Interviewer: The target is the IrrE N-terminal-like domain-containing protein from Bacteria.
Target sequence: MNSRKRKEINKFSEQLSEILELTPPIDVYELVKKLDGDIVYAEDADGKEAKIEKCENEDYNFRITLPHNTSPLRDRFTIAHEIGHLFLHMGYLVDEDKWESTPTYKDSAYYRSGHSEEEYEANEFAASLLMPQKEFFEICRKNKKNNIYNITSIADYFETSTDAAKNRGRWLGLFSWE
Starting binder: RPPPPGPGEEIPFEAWFSGEDDRRRPAPETDNEEELAASPNYIRVAPKYRDSVDERIDRYLNGEDRR

Predicted starting complex, target first:
Amino acid sequence: MNSRKRKEINKFSEQLSEILELTPPIDVYELVKKLDGDIVYAEDADGKEAKIEKCENEDYNFRITLPHNTSPLRDRFTIAHEIGHLFLHMGYLVDEDKWESTPTYKDSAYYRSGHSEEEYEANEFAASLLMPQKEFFEICRKNKKNNIYNITSIADYFETSTDAAKNRGRWLGLFSWE
Amino acid sequence: RPPPPGPGEEIPFEAWFSGEDDRRRPAPETDNEEELAASPNYIRVAPKYRDSVDERIDRYLNGEDRR
Repeated sequence: MNSRKRKEINKFSEQLSEILELTPPIDVYELVKKLDGDIVYAEDADGKEAKIEKCENEDYNFRITLPHNTSPLRDRFTIAHEIGHLFLHMGYLVDEDKWESTPTYKDSAYYRSGHSEEEYEANEFAASLLMPQKEFFEICRKNKKNNIYNITSIADYFETSTDAAKNRGRWLGLFSWE
Repeated sequence: RPPPPGPGEEIPFEAWFSGEDDRRRPAPETDNEEELAASPNYIRVAPKYRDSVDERIDRYLNGEDRR
């Protein structure tokens, strides 16, 4: 993913958060509800991967299916990642023609089998939604002593894993890649 | 646990939620920067900005880079 696309994804997530009045820590379950979506858990451990599907029923416009044997922090990132696909790759609320042409019940399984650019884009969206840049800079400054950040405190604030917070700060230019 | 990414490497999905247990580890009892950086509870400032990261953060938060 080039730097222009990465900036566009960050700006989009910021605009979405402003419109929906979201503040960290993000309630991803309430967000899916606000977007007229549904969240369910897979009955069977067949797949370890989540998916998102367009729904053609009156109750929900889309459904996110989560795998078994996860954790709350994993689920938060996973849901944010699937919302990234919803907007960036399925066109929900942003590209009516693309959304109309999206087939039901099959798309997210294809994305799981590859390390595609779309997967990296959805990761960036999830990171940006859960850890918005302004708040991330503020919290990082509050948790820095000399040349060291307390990543546990930063991750706690956003309710992400430490690796999520490390990766966010690396791409924002705050943290070492070592 | 997946290895840490190299500079500018795209990060696979699974690497975004590893380290969940690190939030429960006790902090090291030291002020030594090298010992802190070896702990999963801490991460170093980016080397490019070692002496200027506070100024960079302040400029962003004051709106100089957000427009």
The structures and the binding outcomes alike are computed predictions, and no experiment stands behind them.

Interviewer: Trial 1 makes two mutations in the binder, proline 7 to tyrosine and alanine 37 to methionine. Characterise their effect on binding to the target.

Designer: Binding is predicted to suffer, so the start remains the running best. Pro7, in a loop, lies against the target's Trp177, and Tyr7 does the same. Ala37, in helix 3, only grazes the target's Ile148, while Met37 packs against it. More contact comes with a worse result, and the contacts don't say why.

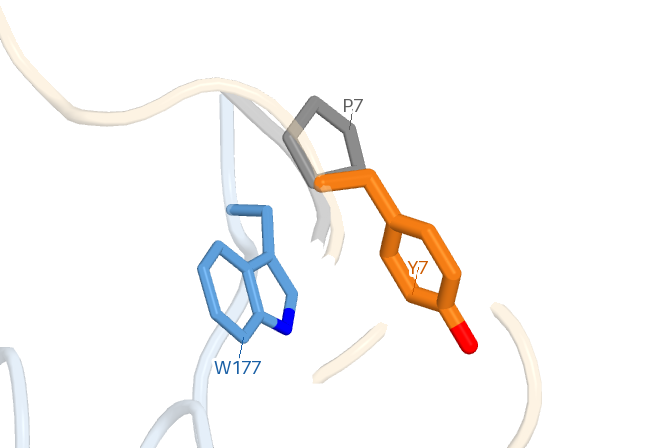
Proline 7 to tyrosine beside the target's Trp177, with the old side chain gray, the new one orange and the target blue. The close-ups each come from a single predicted structure, whose polar contacts are dashed; the text counts only contacts that most of the models share.

Interviewer: Trial 2 takes glutamate 10 to aspartate, alanine 15 to glycine and arginine 66 to phenylalanine. Were the binder to carry all three, how would it fare against the running best?

Designer: Likely worse, by prediction, and nothing is carried forward. Loop residue Glu10 pairs with the target's Arg6 and touches Met1 and Tyr120. Asp10 keeps the Arg6 salt bridge but loses its packing on Met1 and comes near the target's Glu117. That like charge may hurt. Gly15 keeps its backbone bond to Asn167, and Phe66 gains packing on Phe137, so the blame can't be assigned.

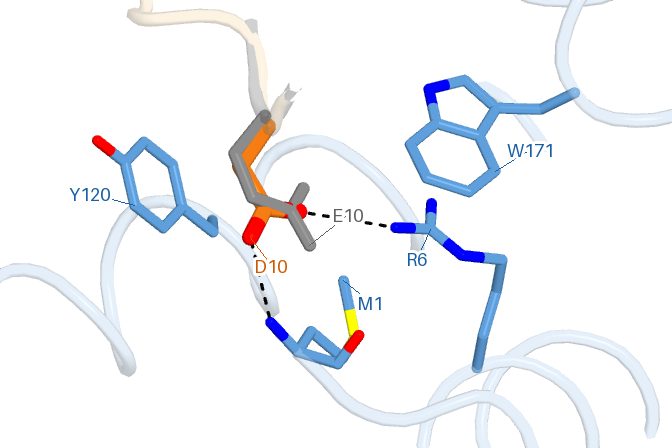
Glutamate 10 to aspartate, with the target's Met1, Arg6, Tyr120 and Trp171.

Interviewer: Trial 3 pairs glycine 8 to aspartate with glutamate 20 to aspartate. What do these mutations do to binding?

Designer: They are predicted to weaken it, and the start stands. At the beginning of helix 2, Glu20 hydrogen-bonds to the target's Ser71 and packs on Leu73. Asp20 has no steady contact, perhaps because its side chain is shorter. Asp8, in a loop, also loses the slight touch Gly8 has on Trp171 and Trp177. Either change could matter.

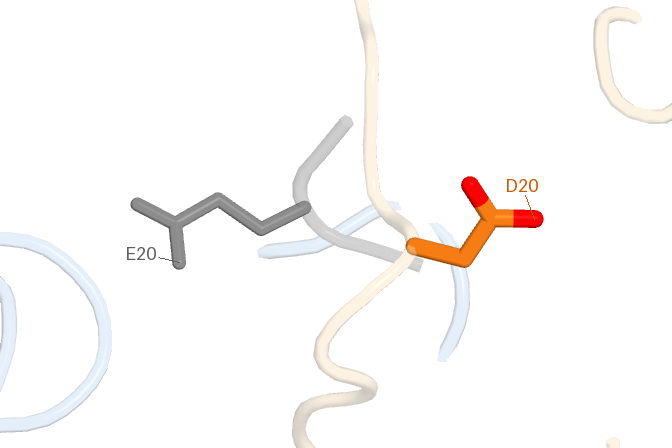
Glutamate 20 to aspartate, with the old binder laid onto the new pose and no target residue close enough to be drawn.

Interviewer: Trial 4 brings glycine 6 to lysine and arginine 23 to leucine. Do they sacrifice binding strength?

Designer: No, predicted strength improves, and both mutations enter the running best. In helix 2, Arg23 forms a salt bridge with the target's Asp156, packs on Leu73 and Ala155, and bonds to the backbone of Thr160. Leu23 gives all that up and packs on Thr162. Perhaps a greasy side chain simply sits more easily here than a charged one. Lys6 barely brushes Trp177, as Gly6 does, so its share is unknown.

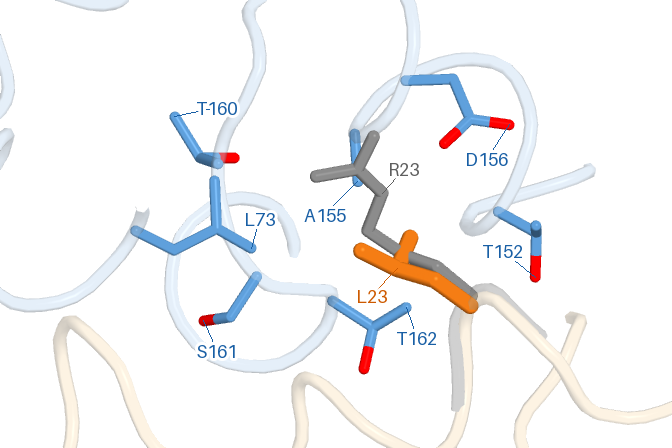
Arginine 23 to leucine, with the target's Leu73, Thr152, Ala155, Asp156, Thr160, Ser161 and Thr162.

Interviewer: Trial 5 changes lysine 6 to alanine and tyrosine 60 to lysine. Characterise the effect on binding.

Designer: Binding is predicted to suffer, so Lys6 and Tyr60 stay. Tyr60, in helix 4, packs on the target's Gln133, Lys134 and Phe137, whereas Lys60 keeps only Phe137. Losing an aromatic ring and adding positive charge near Lys134 is a plausible cause. Ala6 still just brushes Trp177, though its part can't be excluded.

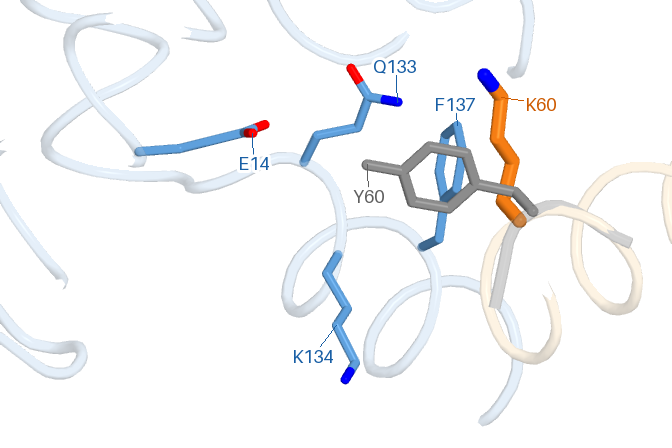
Tyrosine 60 to lysine, with the target's Glu14, Gln133, Lys134 and Phe137.

Interviewer: Trial 6 combines serine 18 to aspartate with three changes to tyrosine, at aspartate 22, leucine 36 and asparagine 41. How would that binder fare relative to the running best?

Designer: Likely far worse, as modelled, and all four are dropped. In the loop after helix 1, Ser18 hydrogen-bonds to the target's Asp163, and Asp18 sets a like charge there instead, which probably repels. Tyr22 loses Asp22's packing on Thr162. Tyr41 keeps its backbone pairing with Ile151 but not with Thr152, and Tyr36 still packs on Ile148. The trial doesn't separate them.

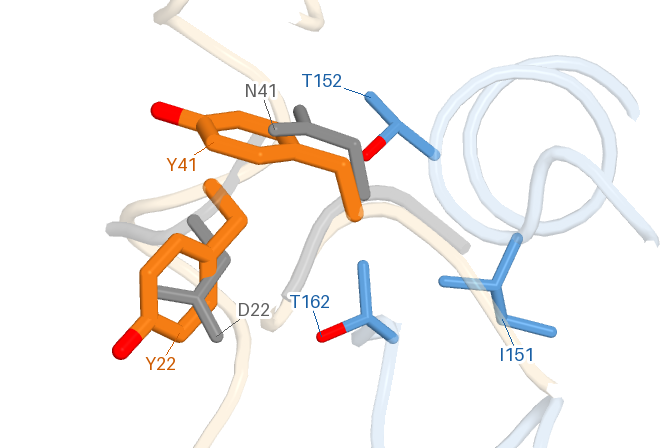
Asparagine 41 to tyrosine and aspartate 22 to tyrosine, with the target's Ile151, Thr152 and Thr162.

Interviewer: Trial 7 puts proline at glutamate 10 and at phenylalanine 17, and returns leucine 23 to arginine. What does this do to binding?

Designer: It is predicted to weaken it, and the running best is unchanged. Arg23 finds no steady contact here, while Leu23 packs on the target's Thr162. Pro10 keeps Tyr120 but loses the bonds to Met1 and Arg6. Pro17, in helix 1, touches Arg74 and Phe77. Proline can strain a helix, which may count against it, but the three changes arrive together.

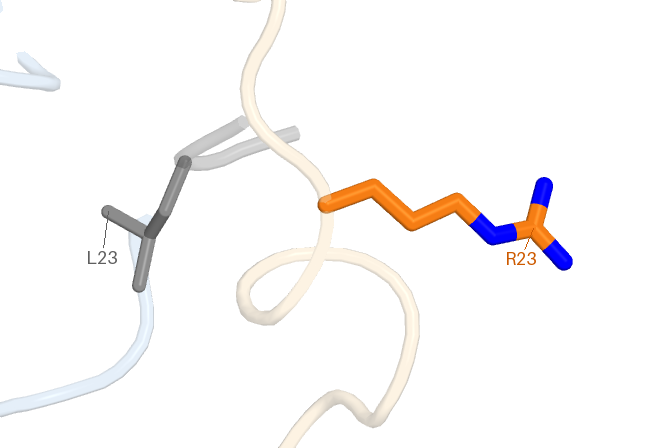
Leucine 23 to arginine, with the old binder laid onto the new pose and no target residue close enough to be drawn.

Interviewer: Trial 8 has arginine 44 to asparagine and arginine 50 to leucine. Is binding strength sacrificed?

Designer: Yes, according to the prediction, and both arginines stay. Residue 44 is in the binder's strand and pairs through its backbone with the target's Ser176, before and after. Residue 50, in a loop, packs on Asn147 either way. The direct contacts hold, so they don't explain the loss.

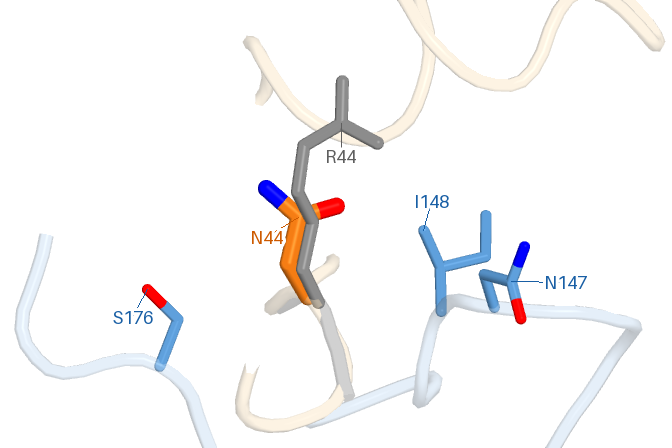
Arginine 44 to asparagine, with the target's Asn147, Ile148 and Ser176.

Interviewer: Trial 9 makes four mutations: glutamate 10 to proline, phenylalanine 17 to leucine, serine 18 to glycine and arginine 56 to tyrosine. Characterise their effect.

Designer: Binding is predicted to improve, and all four join the running best. In helix 4, Arg56 bonds to the backbone of the target's Leu172. Tyr56 keeps that bond and adds packing on Phe137, Gly173 and Leu174, a greasy patch where an aromatic ring plausibly fits. Leu17 reaches Phe77 as well as Arg74. Pro10 holds only Tyr120, and Gly18 swaps its bonds to Ser161 and Asp163 for one to Arg74. No single change earns the credit.

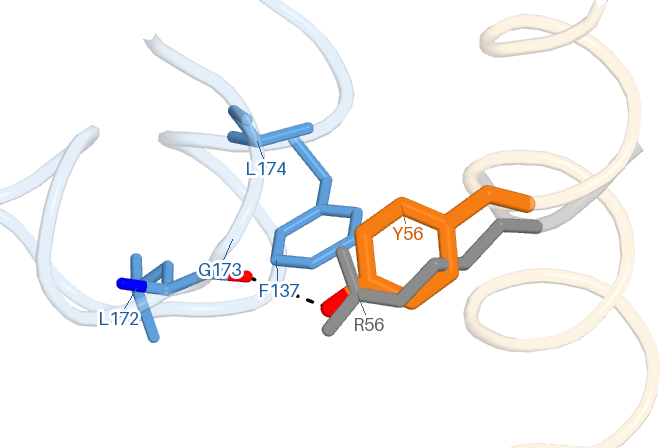
Arginine 56 to tyrosine, with the target's Phe137, Leu172, Gly173 and Leu174.

Interviewer: Trial 10 tries aspartate 22 to asparagine, arginine 50 to alanine and aspartate 54 to glutamine. How would the binder compare with the running best?

Designer: Likely far worse, on the predictions, so none is kept. Asp54, in helix 4, forms a salt bridge with the target's Lys144, and neutral Gln54 manages only a hydrogen bond. Asn22 loses the hydrogen bond to Thr162, and Ala50 barely reaches Asn147. Lost negative charge beside a lysine may be part of it.

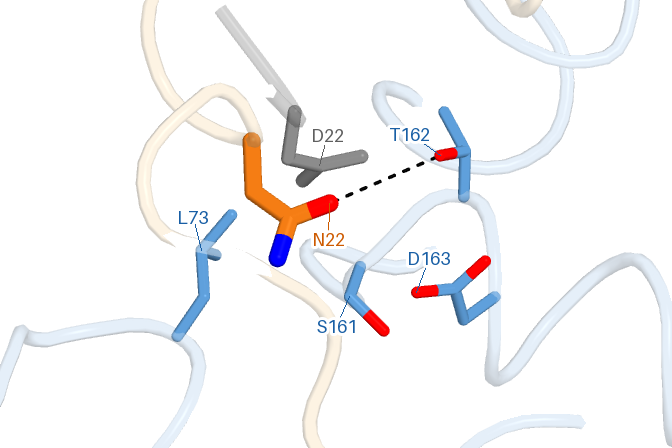
Aspartate 22 to asparagine, with the target's Leu73, Ser161, Thr162 and Asp163.

Interviewer: Trial 11 sets proline 10 to glycine, alanine 37 to methionine and isoleucine 43 to valine. What happens to binding?

Designer: It is predicted to weaken greatly, and the running best holds. Ile43, in the binder's strand, packs on the target's Tyr149, Ile151, Lys166 and Phe175. Val43, a smaller residue, loses Lys166. Gly10 barely touches Tyr120, where Pro10 packs. Met37 again gains Ile148. Less side chain at 43 and 10 may explain some of the drop, though not clearly all of it.

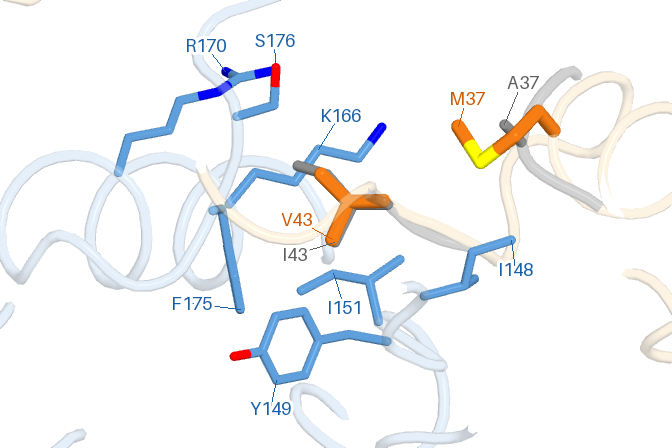
Isoleucine 43 to valine and alanine 37 to methionine, with the target's Ile148, Tyr149, Ile151, Lys166, Arg170, Phe175 and Ser176.

Interviewer: Trial 12 carries alanine 37 to lysine, proline 47 to aspartate, aspartate 54 to proline and tyrosine 56 to phenylalanine. Does it cost binding strength?

Designer: Yes, a great deal, by prediction, and all four are discarded. Pro54 can't pair with the target's Lys144, and proline within a helix is likely to disturb it. Phe56, two residues on, has no steady contact, though it keeps the ring. Asp47 loses Ser176 and sits near the target's Glu178, while Lys37 merely grazes Ile148. The causes can't be untangled.

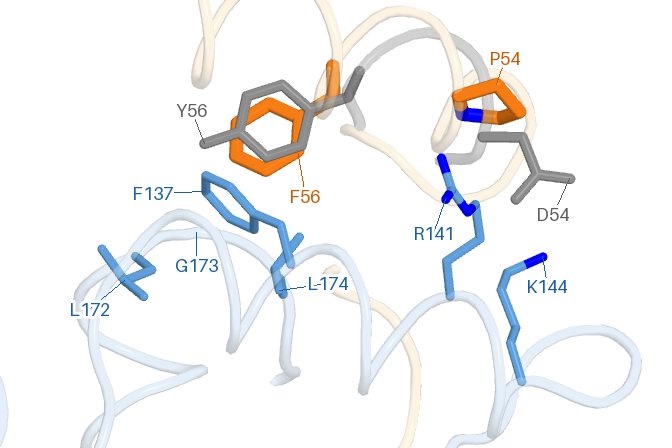
Tyrosine 56 to phenylalanine and aspartate 54 to proline, with the target's Phe137, Arg141, Lys144, Leu172, Gly173 and Leu174.

Interviewer: Trial 13 involves isoleucine 11 to aspartate, glutamate 33 to leucine, tyrosine 42 to methionine and arginine 44 to asparagine. Characterise the effect on binding.

Designer: Binding is predicted to suffer badly, so the running best is untouched. Ile11, in a loop, packs on the target's Asn167 and Trp177. Asp11 loses Trp177 and hydrogen-bonds to Trp171 instead. A charged group probably suits this aromatic surface less than a greasy one. Leu33 shifts from Ile148 to Asn146, and Met42 and Asn44 keep their listed contacts.

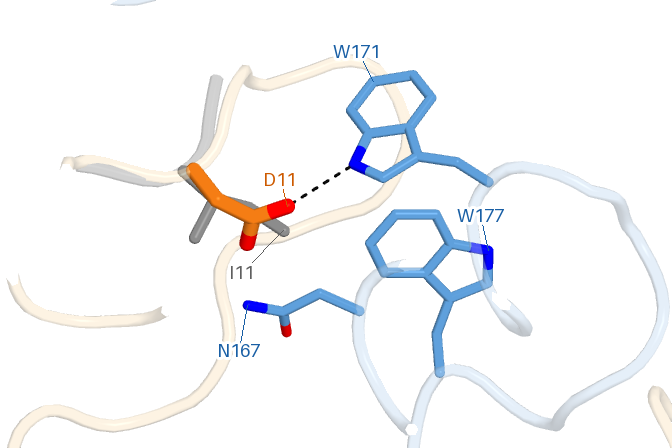
Isoleucine 11 to aspartate, with the target's Asn167, Trp171 and Trp177.

Interviewer: Trial 14 is arginine 44 to serine, tyrosine 56 to asparagine and glutamate 64 to methionine. Were the binder to carry these, how would it fare?

Designer: Likely far worse than the running best, in the model's view, and it changes nothing. Asn56 loses every steady contact Tyr56 has with the target's Phe137, Leu172, Gly173 and Leu174. A small polar side chain is a poor stand-in for a ring there, which may be the main loss. Ser44 keeps its backbone pairing with Ser176, and residue 64 touches nothing steadily in either form.

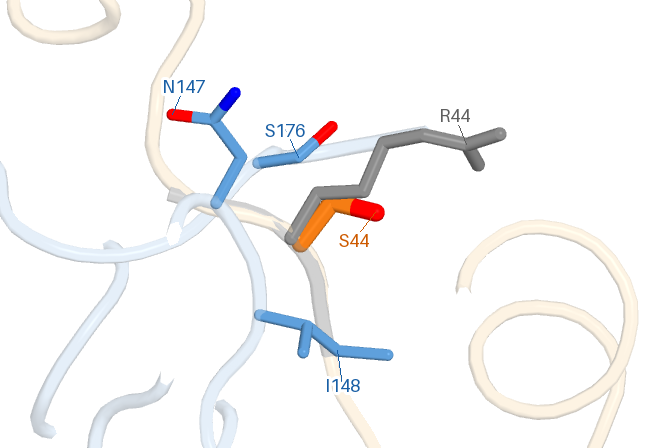
Arginine 44 to serine, with the target's Asn147, Ile148 and Ser176.

Interviewer: Trial 15 moves glycine 18 to alanine, leucine 36 to asparagine and proline 47 to methionine. What does that do to binding?

Designer: It is predicted to weaken it, and none is adopted. Leu36, in helix 3, packs on the target's Ile148, which polar Asn36 barely touches. Met47 loses Ser176. Ala18 actually gains contact, with backbone bonds to Ser161 and Asp163. The lost greasy contact at 36 is a reasonable suspect, no more.

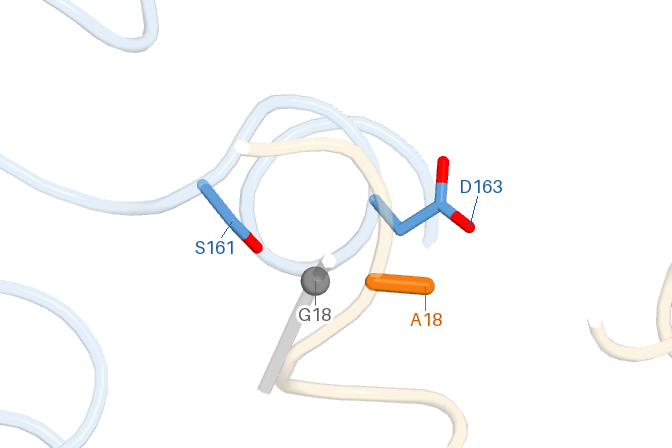
Glycine 18 to alanine, with the target's Ser161 and Asp163.

Interviewer: Trial 16 changes glycine 8 and glycine 18 to alanine, and tyrosine 42 to asparagine. Is strength sacrificed?

Designer: Yes, heavily, as predicted, and the running best stays. Tyr42, in the strand, packs on the target's Ile148 and Asn150, and Asn42 keeps only Ile148, plausibly because it is smaller and has no ring. Ala8 loses its faint touch on Trp171 and Trp177. Ala18 makes the same added bonds as in trial 15, again without a better outcome.

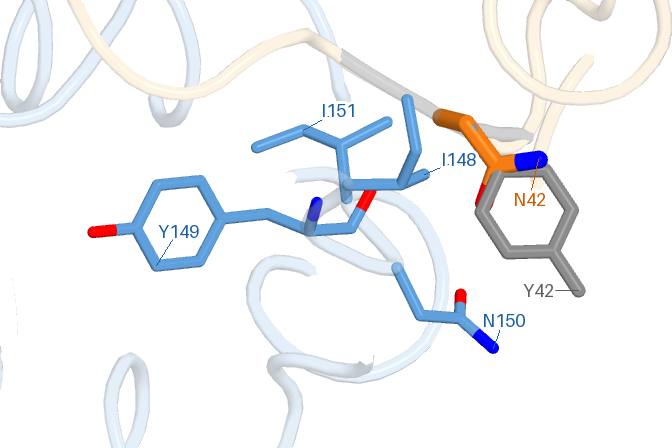
Tyrosine 42 to asparagine, with the target's Ile148, Tyr149, Asn150 and Ile151.

Interviewer: Trial 17 makes proline 7 to glutamate, aspartate 21 to glutamate and glutamate 34 to aspartate. Characterise the effect.

Designer: Binding is predicted to improve, and all three are carried forward. Glu7 packs on the target's Trp177 just as Pro7 does. Residues 21 and 34, in helices 2 and 3, have no steady contact before or after, and each keeps its negative charge. Gly18 now bonds through its backbone to Ser161 and Asp163, but these contacts don't really explain the gain.

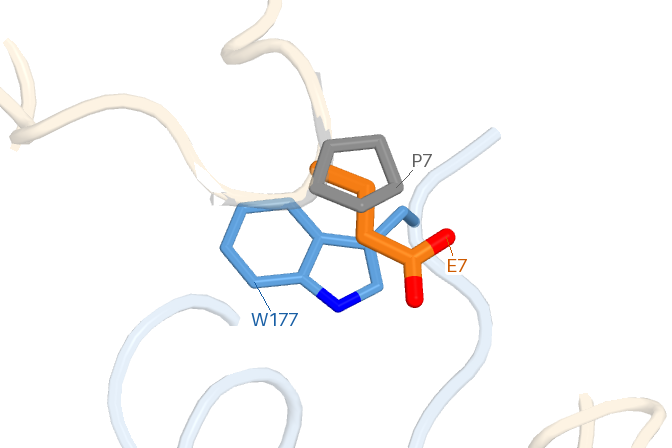
Proline 7 to glutamate beside the target's Trp177.

Interviewer: Which design is the overall best?

Designer: The one from trial 17, predicted to be far better than the start. It combines the mutations of trials 4, 9 and 17.
Final binder: RPPPPKEGEPIPFEAWLGGEEDLRRPAPETDNEDELAASPNYIRVAPKYRDSVDEYIDRYLNGEDRR

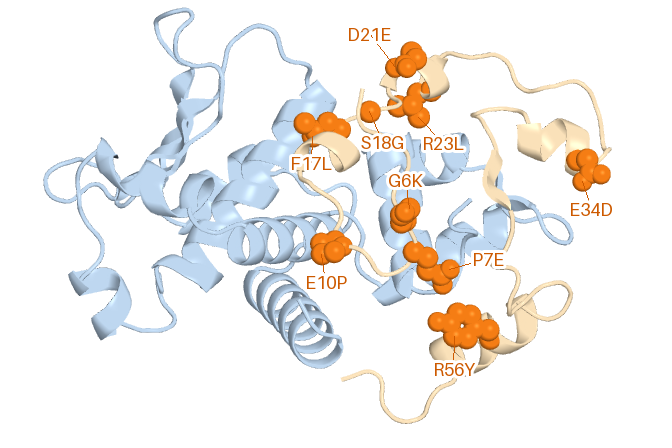
The whole final complex, with the target pale blue, the binder pale orange and the side chains that differ from the start as orange spheres.

Interviewer: What does this target want from a binder?

Designer: The predictions favor greasy or aromatic side chains over its greasy patches. In helix 4, that means tyrosine at 56 and 60, around the target's Phe137. Lysine at 60, and phenylalanine or asparagine at 56, all come with losses. In the strand, they favor tyrosine at 42 and isoleucine at 43, and before helix 1, isoleucine at 11 by the target's tryptophans. Leucine suits 23 better than arginine in both directions tried, and leucine at 17 and 36 looks sound.

Charge matters where it has a partner. Aspartate at 54 faces the target's Lys144, and both replacements fall far. Aspartate at 22 and glutamate at 20 are also worth keeping. At 18, glycine is favored, while aspartate, close to the target's Asp163, and alanine both appear in weaker designs.

Avoid filling position 37 merely to gain contact: methionine and lysine there accompany losses every time. Leave arginine at 44 too, even though its replacements keep the backbone pairing. Nearly all these mutations came in groups, so each lesson is a lean, not a proof.